A phenylalanine sits in a loop beside the strands that make up most of this binding site. It belongs to the target, a Cyanovirin-N domain-containing protein from Sordariomycetes.

Target sequence: MHFTTTLASLVLLGSSTISGVEAKCFTSGITWPGGLHVFVAEVERECRCGAFAGTFRPGEVKYKCIQYGSGTKMEYSITNKNTRDSFDLQDEHCIGGLSDEIRGCSRGGSSEKSGWVFTSDPNEGRC

Starting nanobody (VHH), numbered sequentially along the chain: QLQLVESGGGLVQAGGSLRLSCTASGSVYSMGWFRQGPGKEREFVASIDISTGTTYYVDSVKGRFTISRDNAKNTLYLQMNSLKSEDTAVYYCAAKADNPADNRYHWGKGTRVTVSS

Folding the sequences together gives this model.
Amino acid sequence: MHFTTTLASLVLLGSSTISGVEAKCFTSGITWPGGLHVFVAEVERECRCGAFAGTFRPGEVKYKCIQYGSGTKMEYSITNKNTRDSFDLQDEHCIGGLSDEIRGCSRGGSSEKSGWVFTSDPNEGRC
Amino acid sequence: QLQLVESGGGLVQAGGSLRLSCTASGSVYSMGWFRQGPGKEREFVASIDISTGTTYYVDSVKGRFTISRDNAKNTLYLQMNSLKSEDTAVYYCAAKADNPADNRYHWGKGTRVTVSS
Repeated sequence: MHFTTTLASLVLLGSSTISGVEAKCFTSGITWPGGLHVFVAEVERECRCGAFAGTFRPGEVKYKCIQYGSGTKMEYSITNKNTRDSFDLQDEHCIGGLSDEIRGCSRGGSSEKSGWVFTSDPNEGRC
Repeated sequence: QLQLVESGGGLVQAGGSLRLSCTASGSVYSMGWFRQGPGKEREFVASIDISTGTTYYVDSVKGRFTISRDNAKNTLYLQMNSLKSEDTAVYYCAAKADNPADNRYHWGKGTRVTVSS
């Protein structure tokens, strides 16, 4: 229902352009350490029934760190930029927002879309 | 390279207070606190938008915790009052650097808070 979300609200922003993605790619850091489908799949799981499911309070950031091997970690986060209202983020927007940073940014990225900030960031180290 | 250093954690009895500090080594546009309790995922606690001063809190800490900033010292504070055993966690400072080319989250090492009953 809401999101940011009522579709009418998104229609004002999202449906008038499909390009929607204004990914801001990081210019430093490591690259994704394997096939991108691995990282898109884990984002999908976290959006549907994991760390990013449910309600985001005003300004709330939800965060998930996922280990890849012994020396690489994937850091994902989503911020509700609305200053007053809580929203549920629809699964398709959650998945799309995080996966656009994966597919569009070889070193990860952080982009604002329709009042949400999506960050997908491969880093050295452990969670 | 933005670095964040937390301090102020410790052992406190339920009902007591602690003040956490986090100093950033460079320019930031938002800062916040997260925490990770035993066996739990890291969760959002509070944040402040540096440019507007707007603050945000998770419901479980509203009215008890206050986030604030000292611009001159580039330091973020979390005043924690009326502490409960459920507040026991490692508290992490997080910030986004004020650098459009590398606008990613940075994390401190954490400071442990233990609330005893």

All structures and outcomes here were predicted by a model, and none was verified by measurement.

At the start, binder F34, F44 and Y105 gathered around target V61, and binder W107 lay against target Y63. The nanobody's CDR3 loop reached the target's phenylalanine, F26. This design was the first lead, and each mutant was built on and compared with the current lead.

The first mutant combined S30->L in CDR1 with D49->L in CDR2, where neither original residue had a steady target contact. Predicted affinity fell sharply, and no reliable pose remained to explain why.

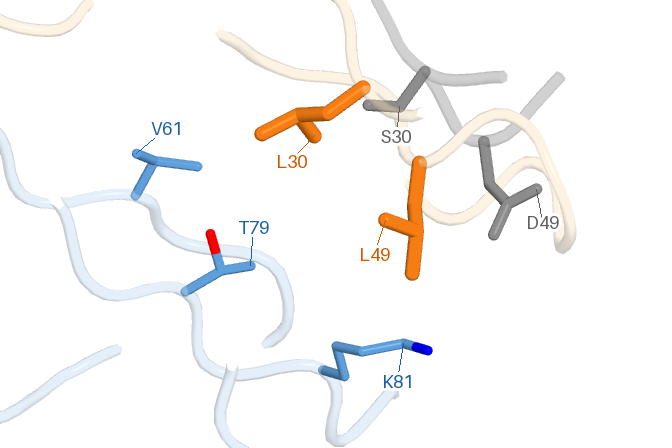
D49->L and S30->L are shown near target V61, T79 and K81, with old side chains gray, new ones orange and target residues blue. Throughout, dashed lines are the polar contacts of just the one model drawn; the description keeps to bonds found in a majority of the models.

The same changes were then joined by Y105->F in CDR3, where the tyrosine had rested on target V61. The predicted gain was large, and this became the current lead. In a shifted pose, F105 met target V61, Y63 and S77, L30 met target V61, and L49 met target G59 and K81. Only a hydroxyl separated this mutant from the previous one, suggesting that a nonpolar ring suited the patch better.

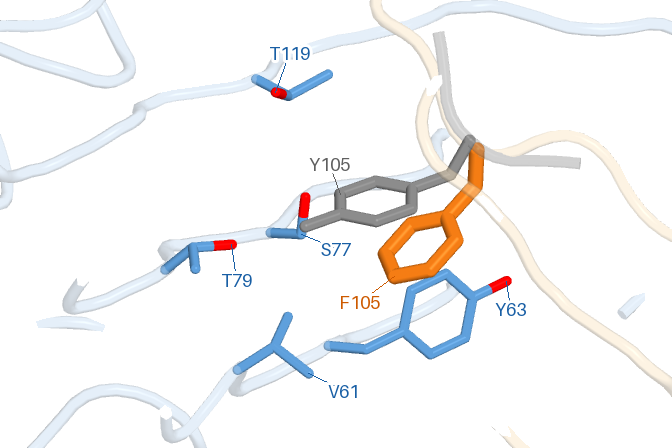
Y105->F is shown among target V61, Y63 and S77.

Next, S47->I replaced a serine just before CDR2 that grazed target G59 and V61, and P100->Q replaced a CDR3 proline lying against target K24. The pair was computed to be strongly unfavorable and gave no dependable pose. Crowding or a looser loop may have been responsible.

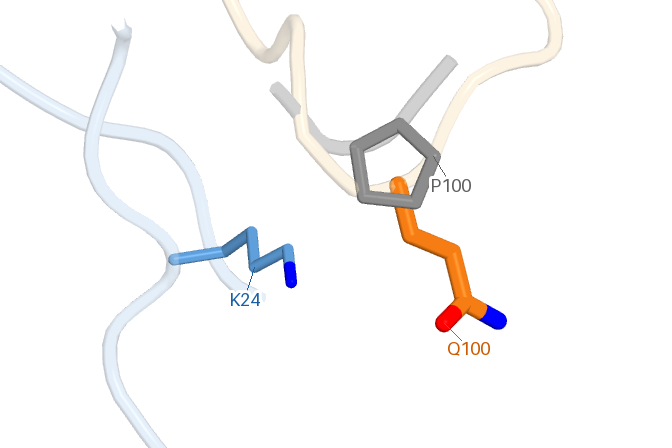
P100->Q is shown near target K24, with the mutant laid onto the earlier design's pose.

N103->A shortened a CDR3 residue that touched target S110 and made a backbone hydrogen bond with it. Predicted affinity rose, and the change was kept. The alanine only brushed target F26, S110 and T119, so the contacts did not explain the gain.

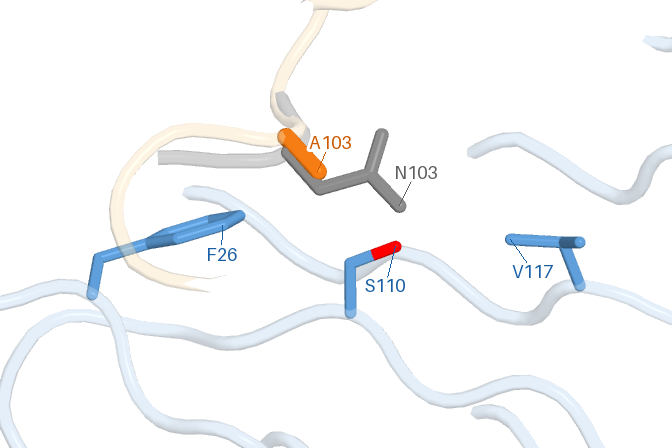
N103->A is shown beside target F26, S110 and V117.

Y56->L, D102->S and R104->L came together. Y56, just past CDR2, had lain against target R57 and E60, hydrogen-bonding to the latter. In CDR3, D102 had skimmed target F26 and S28, while R104 rested on target F26, hydrogen-bonded to the target S28 backbone and formed a salt bridge with target D121. The mutant was predicted to bind much more weakly and could not be placed reliably. Losing the polar bonds of Y56, R104 or both was a plausible cause.

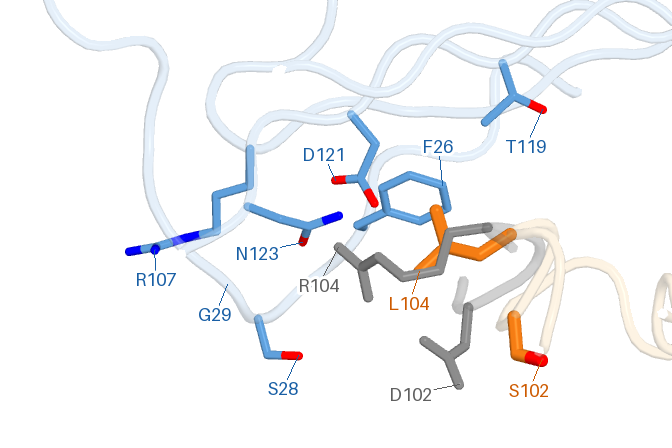
R104->L and D102->S are shown near target F26, S28 and D121.

D102->K reversed the charge beside target F26 and S28, while F105->G removed the ring from target V61, Y63 and S77. A large predicted loss followed. Neither new residue held a steady contact, and binder A101 lost its backbone hydrogen bond with target T27. The missing ring probably mattered, though the changes were not separated.

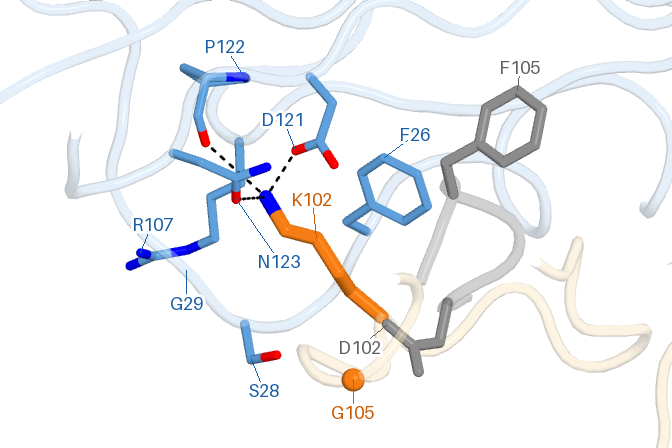
F105->G and D102->K are shown with target F26, S28 and R107, the old binder laid onto the new pose.

T52->A trimmed a CDR2 contact with target T83, and R104->S shortened the arginine that engaged target F26, S28 and D121. Together they were expected to hurt badly. A52 hardly reached T83, and S104 kept only F26, making the lost salt bridge and hydrogen bond likely contributors.

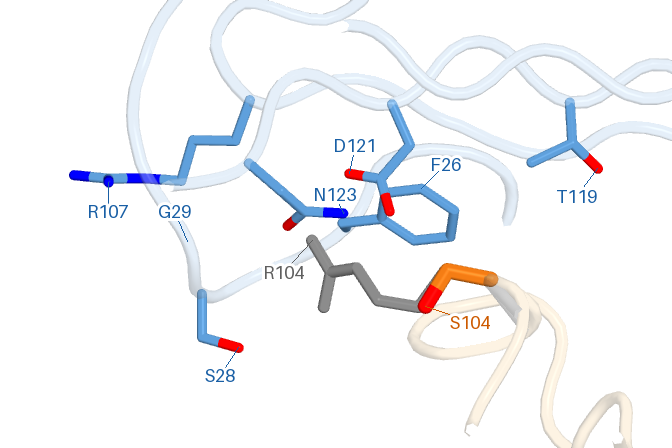
R104->S is shown with target F26, S28 and D121.

The next mutant carried T54->A, Y56->G and A101->G. T54 had lightly touched target P58, G59 and T83, Y56 had engaged target R57 and E60, and A101 had bonded to the target T27 backbone. Predicted affinity fell. A54 settled against T83 and G101 kept the backbone bond, but G56 merely grazed P58 and G59. Removing the tyrosine seemed the likeliest cost.

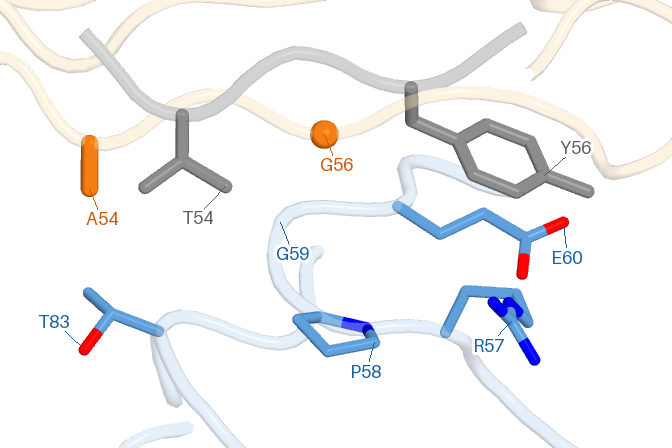
Y56->G and T54->A are shown near target R57, E60 and T83.

L49->I altered the leucine on target G59 and K81, and F105->Y restored the hydroxyl to the ring on target V61, Y63 and S77. This was computed to be highly unfavorable. I49 lost G59 and Y105 lost S77. The hydroxyl may have fitted poorly, although isoleucine's branching could also have contributed.

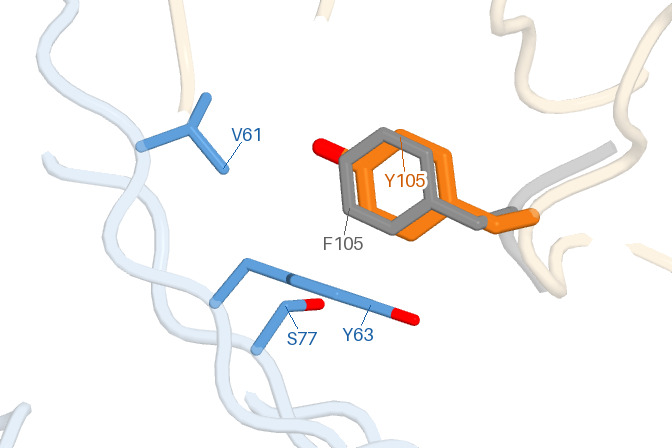
F105->Y is shown against target V61, Y63 and S77.

F105->Y, at that same patch, was then paired with R104->K, at the contact with target F26, S28 and D121. Predicted affinity fell steeply. Lysine preserved the arginine's interactions, whereas Y105 and binder F44 both lost target V61, which cast suspicion on the tyrosine.

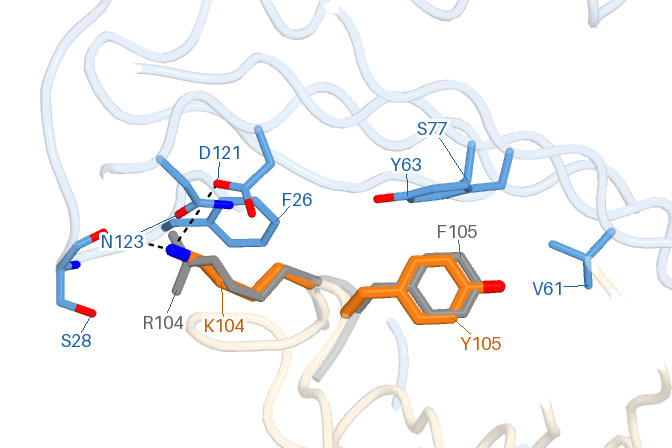
R104->K and F105->Y are shown with target F26, V61, Y63 and D121.

L49->Q, T52->Y and R104->V changed, respectively, the residues on target G59 and K81, on target T83, and on target F26, S28 and D121. The predicted loss was severe, with no trustworthy pose. Valine could not form a salt bridge, but the CDR2 changes may have shared the blame.

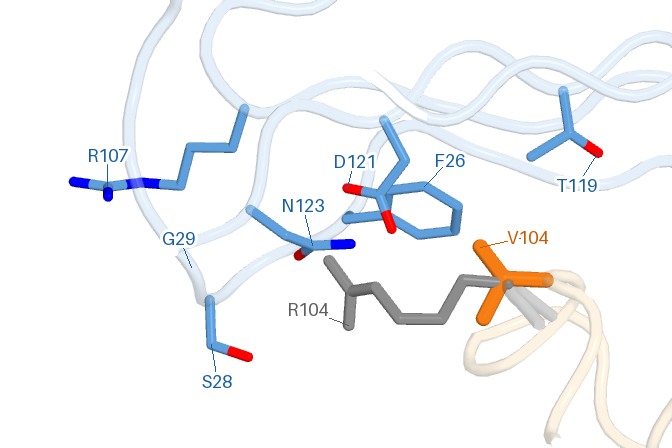
R104->V is shown near target F26, S28 and D121.

T55->I replaced a threonine at the end of CDR2 that scarcely reached target P58, and A97->P replaced a CDR3 alanine with no lasting contact. The mutant was predicted to bind more tightly and became the current lead. Neither new residue steadily touched the target, but binder Y56, P100 and A101 gained packing against target G59, E22 and T27, respectively, while binder Y29 left target K81 and binder L49 left target G59. The effect looked indirect, perhaps through loop shape or stiffness.

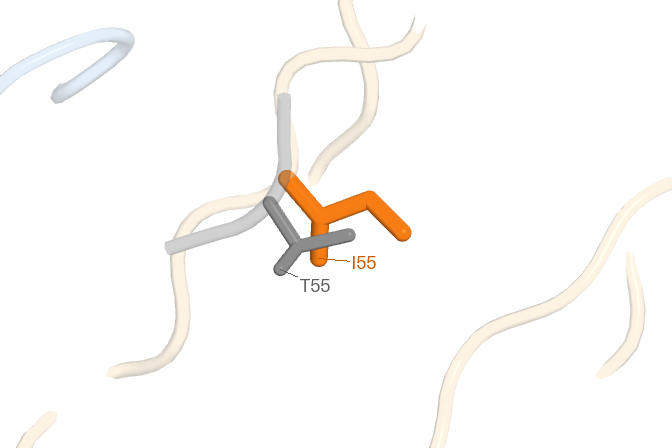
T55->I is shown with no target residue close enough to draw.

A101->Y, D102->S and R104->E altered the CDR3 stretch that bonded to the target T27 backbone, skimmed target F26 and S28, and paired with target D121. The combination was expected to hurt greatly. Y101 lay against target K24 and T27 without the backbone bond, and S102 grazed F26. E104 still touched F26 but put a negative charge beside D121, probably repelling it.

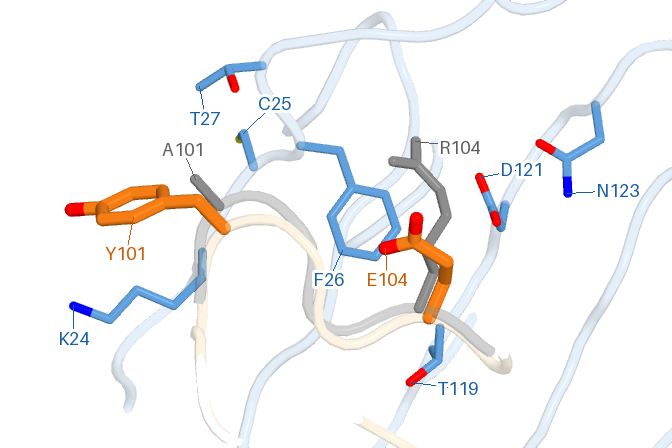
R104->E and A101->Y are shown near target K24, F26, T27 and D121.

Y29->Q replaced a CDR1 ring resting on target V21, and A101->S added a hydroxyl at the contact with target T27. Predicted affinity was essentially unchanged, so the current lead stayed. Q29 made no steady contact, suggesting that the V21 contact was dispensable, while S101 kept both the packing and the backbone bond.

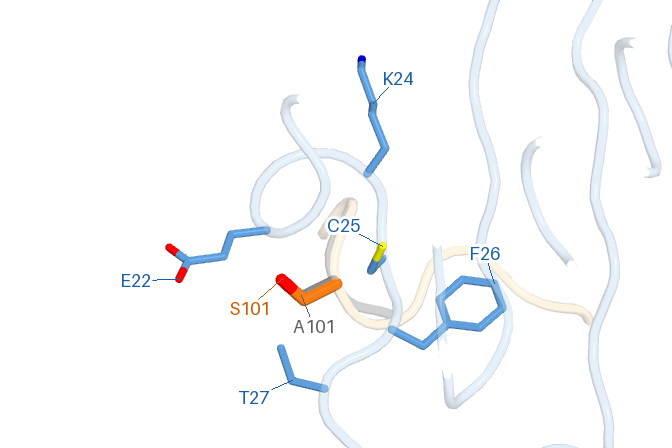
A101->S is shown beside target K24, F26 and T27.

R104->K was tried alone at the contact with target F26, S28 and D121. It was computed to be about neutral and was not kept. Lysine lost the S28 hydrogen bond but retained the packing and salt bridge, so a long, positive side chain appeared sufficient. This also pointed to F105->Y as the main liability in their earlier pairing.

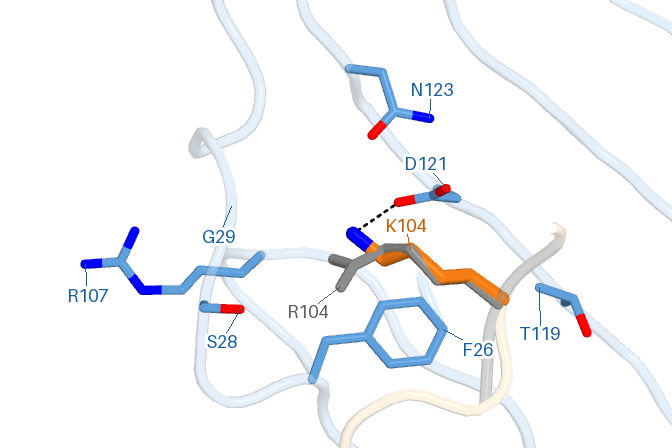
R104->K is shown among target F26, S28 and D121.

A101->M lengthened the residue that touched and hydrogen-bonded to target T27. Predicted affinity held about level, and alanine stayed. Methionine kept the same interactions, as seemed reasonable for a bond made through the backbone.

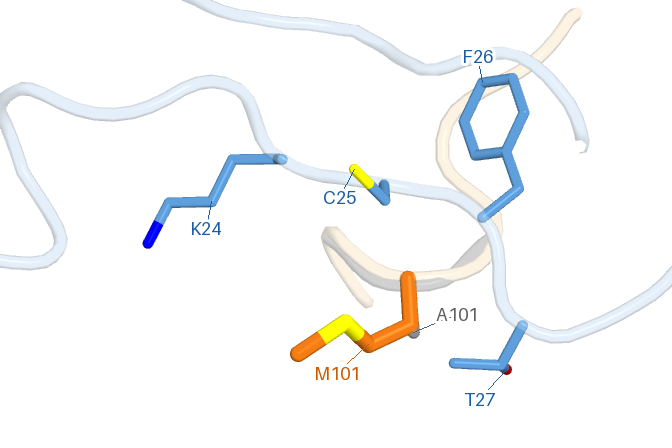
A101->M is shown next to target K24, F26 and T27.

Y29->K, D102->L and R104->M replaced the ring on target V21, the aspartate skimming target F26 and S28, and the arginine paired with target D121. The result was a large predicted loss. K29 had no steady contact, and L102 only brushed the target loop. M104 still lay against F26 and D121 but made no polar bonds, suggesting that packing alone was insufficient, though the other changes could have contributed.

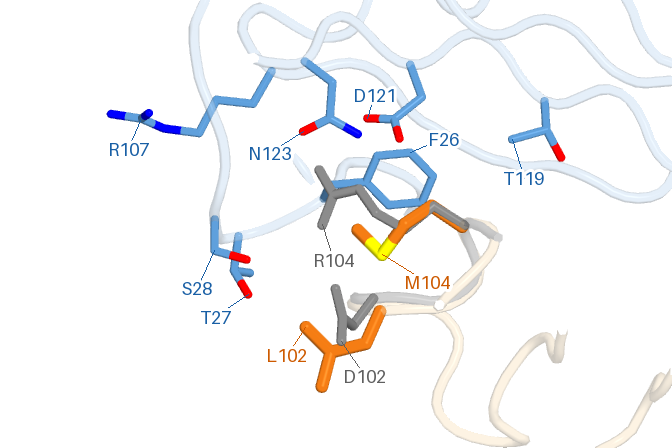
R104->M and D102->L are shown with target F26, T27, S28 and D121.

The best design carried S30->L, D49->L, T55->I, A97->P, N103->A and Y105->F. It was predicted to bind much more tightly than the start, with a confidently modelled interface.

Final sequence: QLQLVESGGGLVQAGGSLRLSCTASGSVYLMGWFRQGPGKEREFVASILISTGTIYYVDSVKGRFTISRDNAKNTLYLQMNSLKSEDTAVYYCAAKPDNPADARFHWGKGTRVTVSS

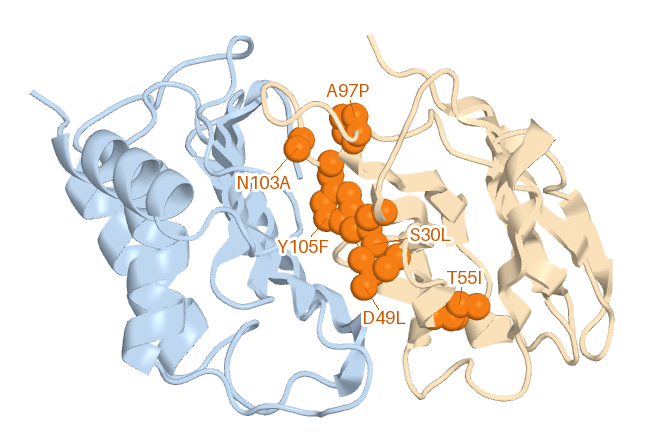
The whole final complex is shown with the target pale blue, the binder pale orange and side chains that differ from the start as orange spheres.

The predictions favored phenylalanine at binder position 105, against target V61, Y63 and S77, and a long, positive side chain at 104, arginine or lysine, lying on target F26 and pairing with target D121. They also appeared to favor tyrosine at binder 56, against target R57 and E60, and a backbone bond from binder 101 to target T27, which tolerated alanine, serine or methionine. Alanine was preferred to asparagine at binder 103, while binder L30, L49, I55 and P97 were supported only in combinations. Binder W107 on target Y63 and E75, and salt bridges from binder E41 and D59 to target K64 and R57, persisted but were never varied. The predictions argued most clearly against tyrosine at 105 and, from combined changes only, against glycine at 56 or 105 and a neutral or acidic residue at 104.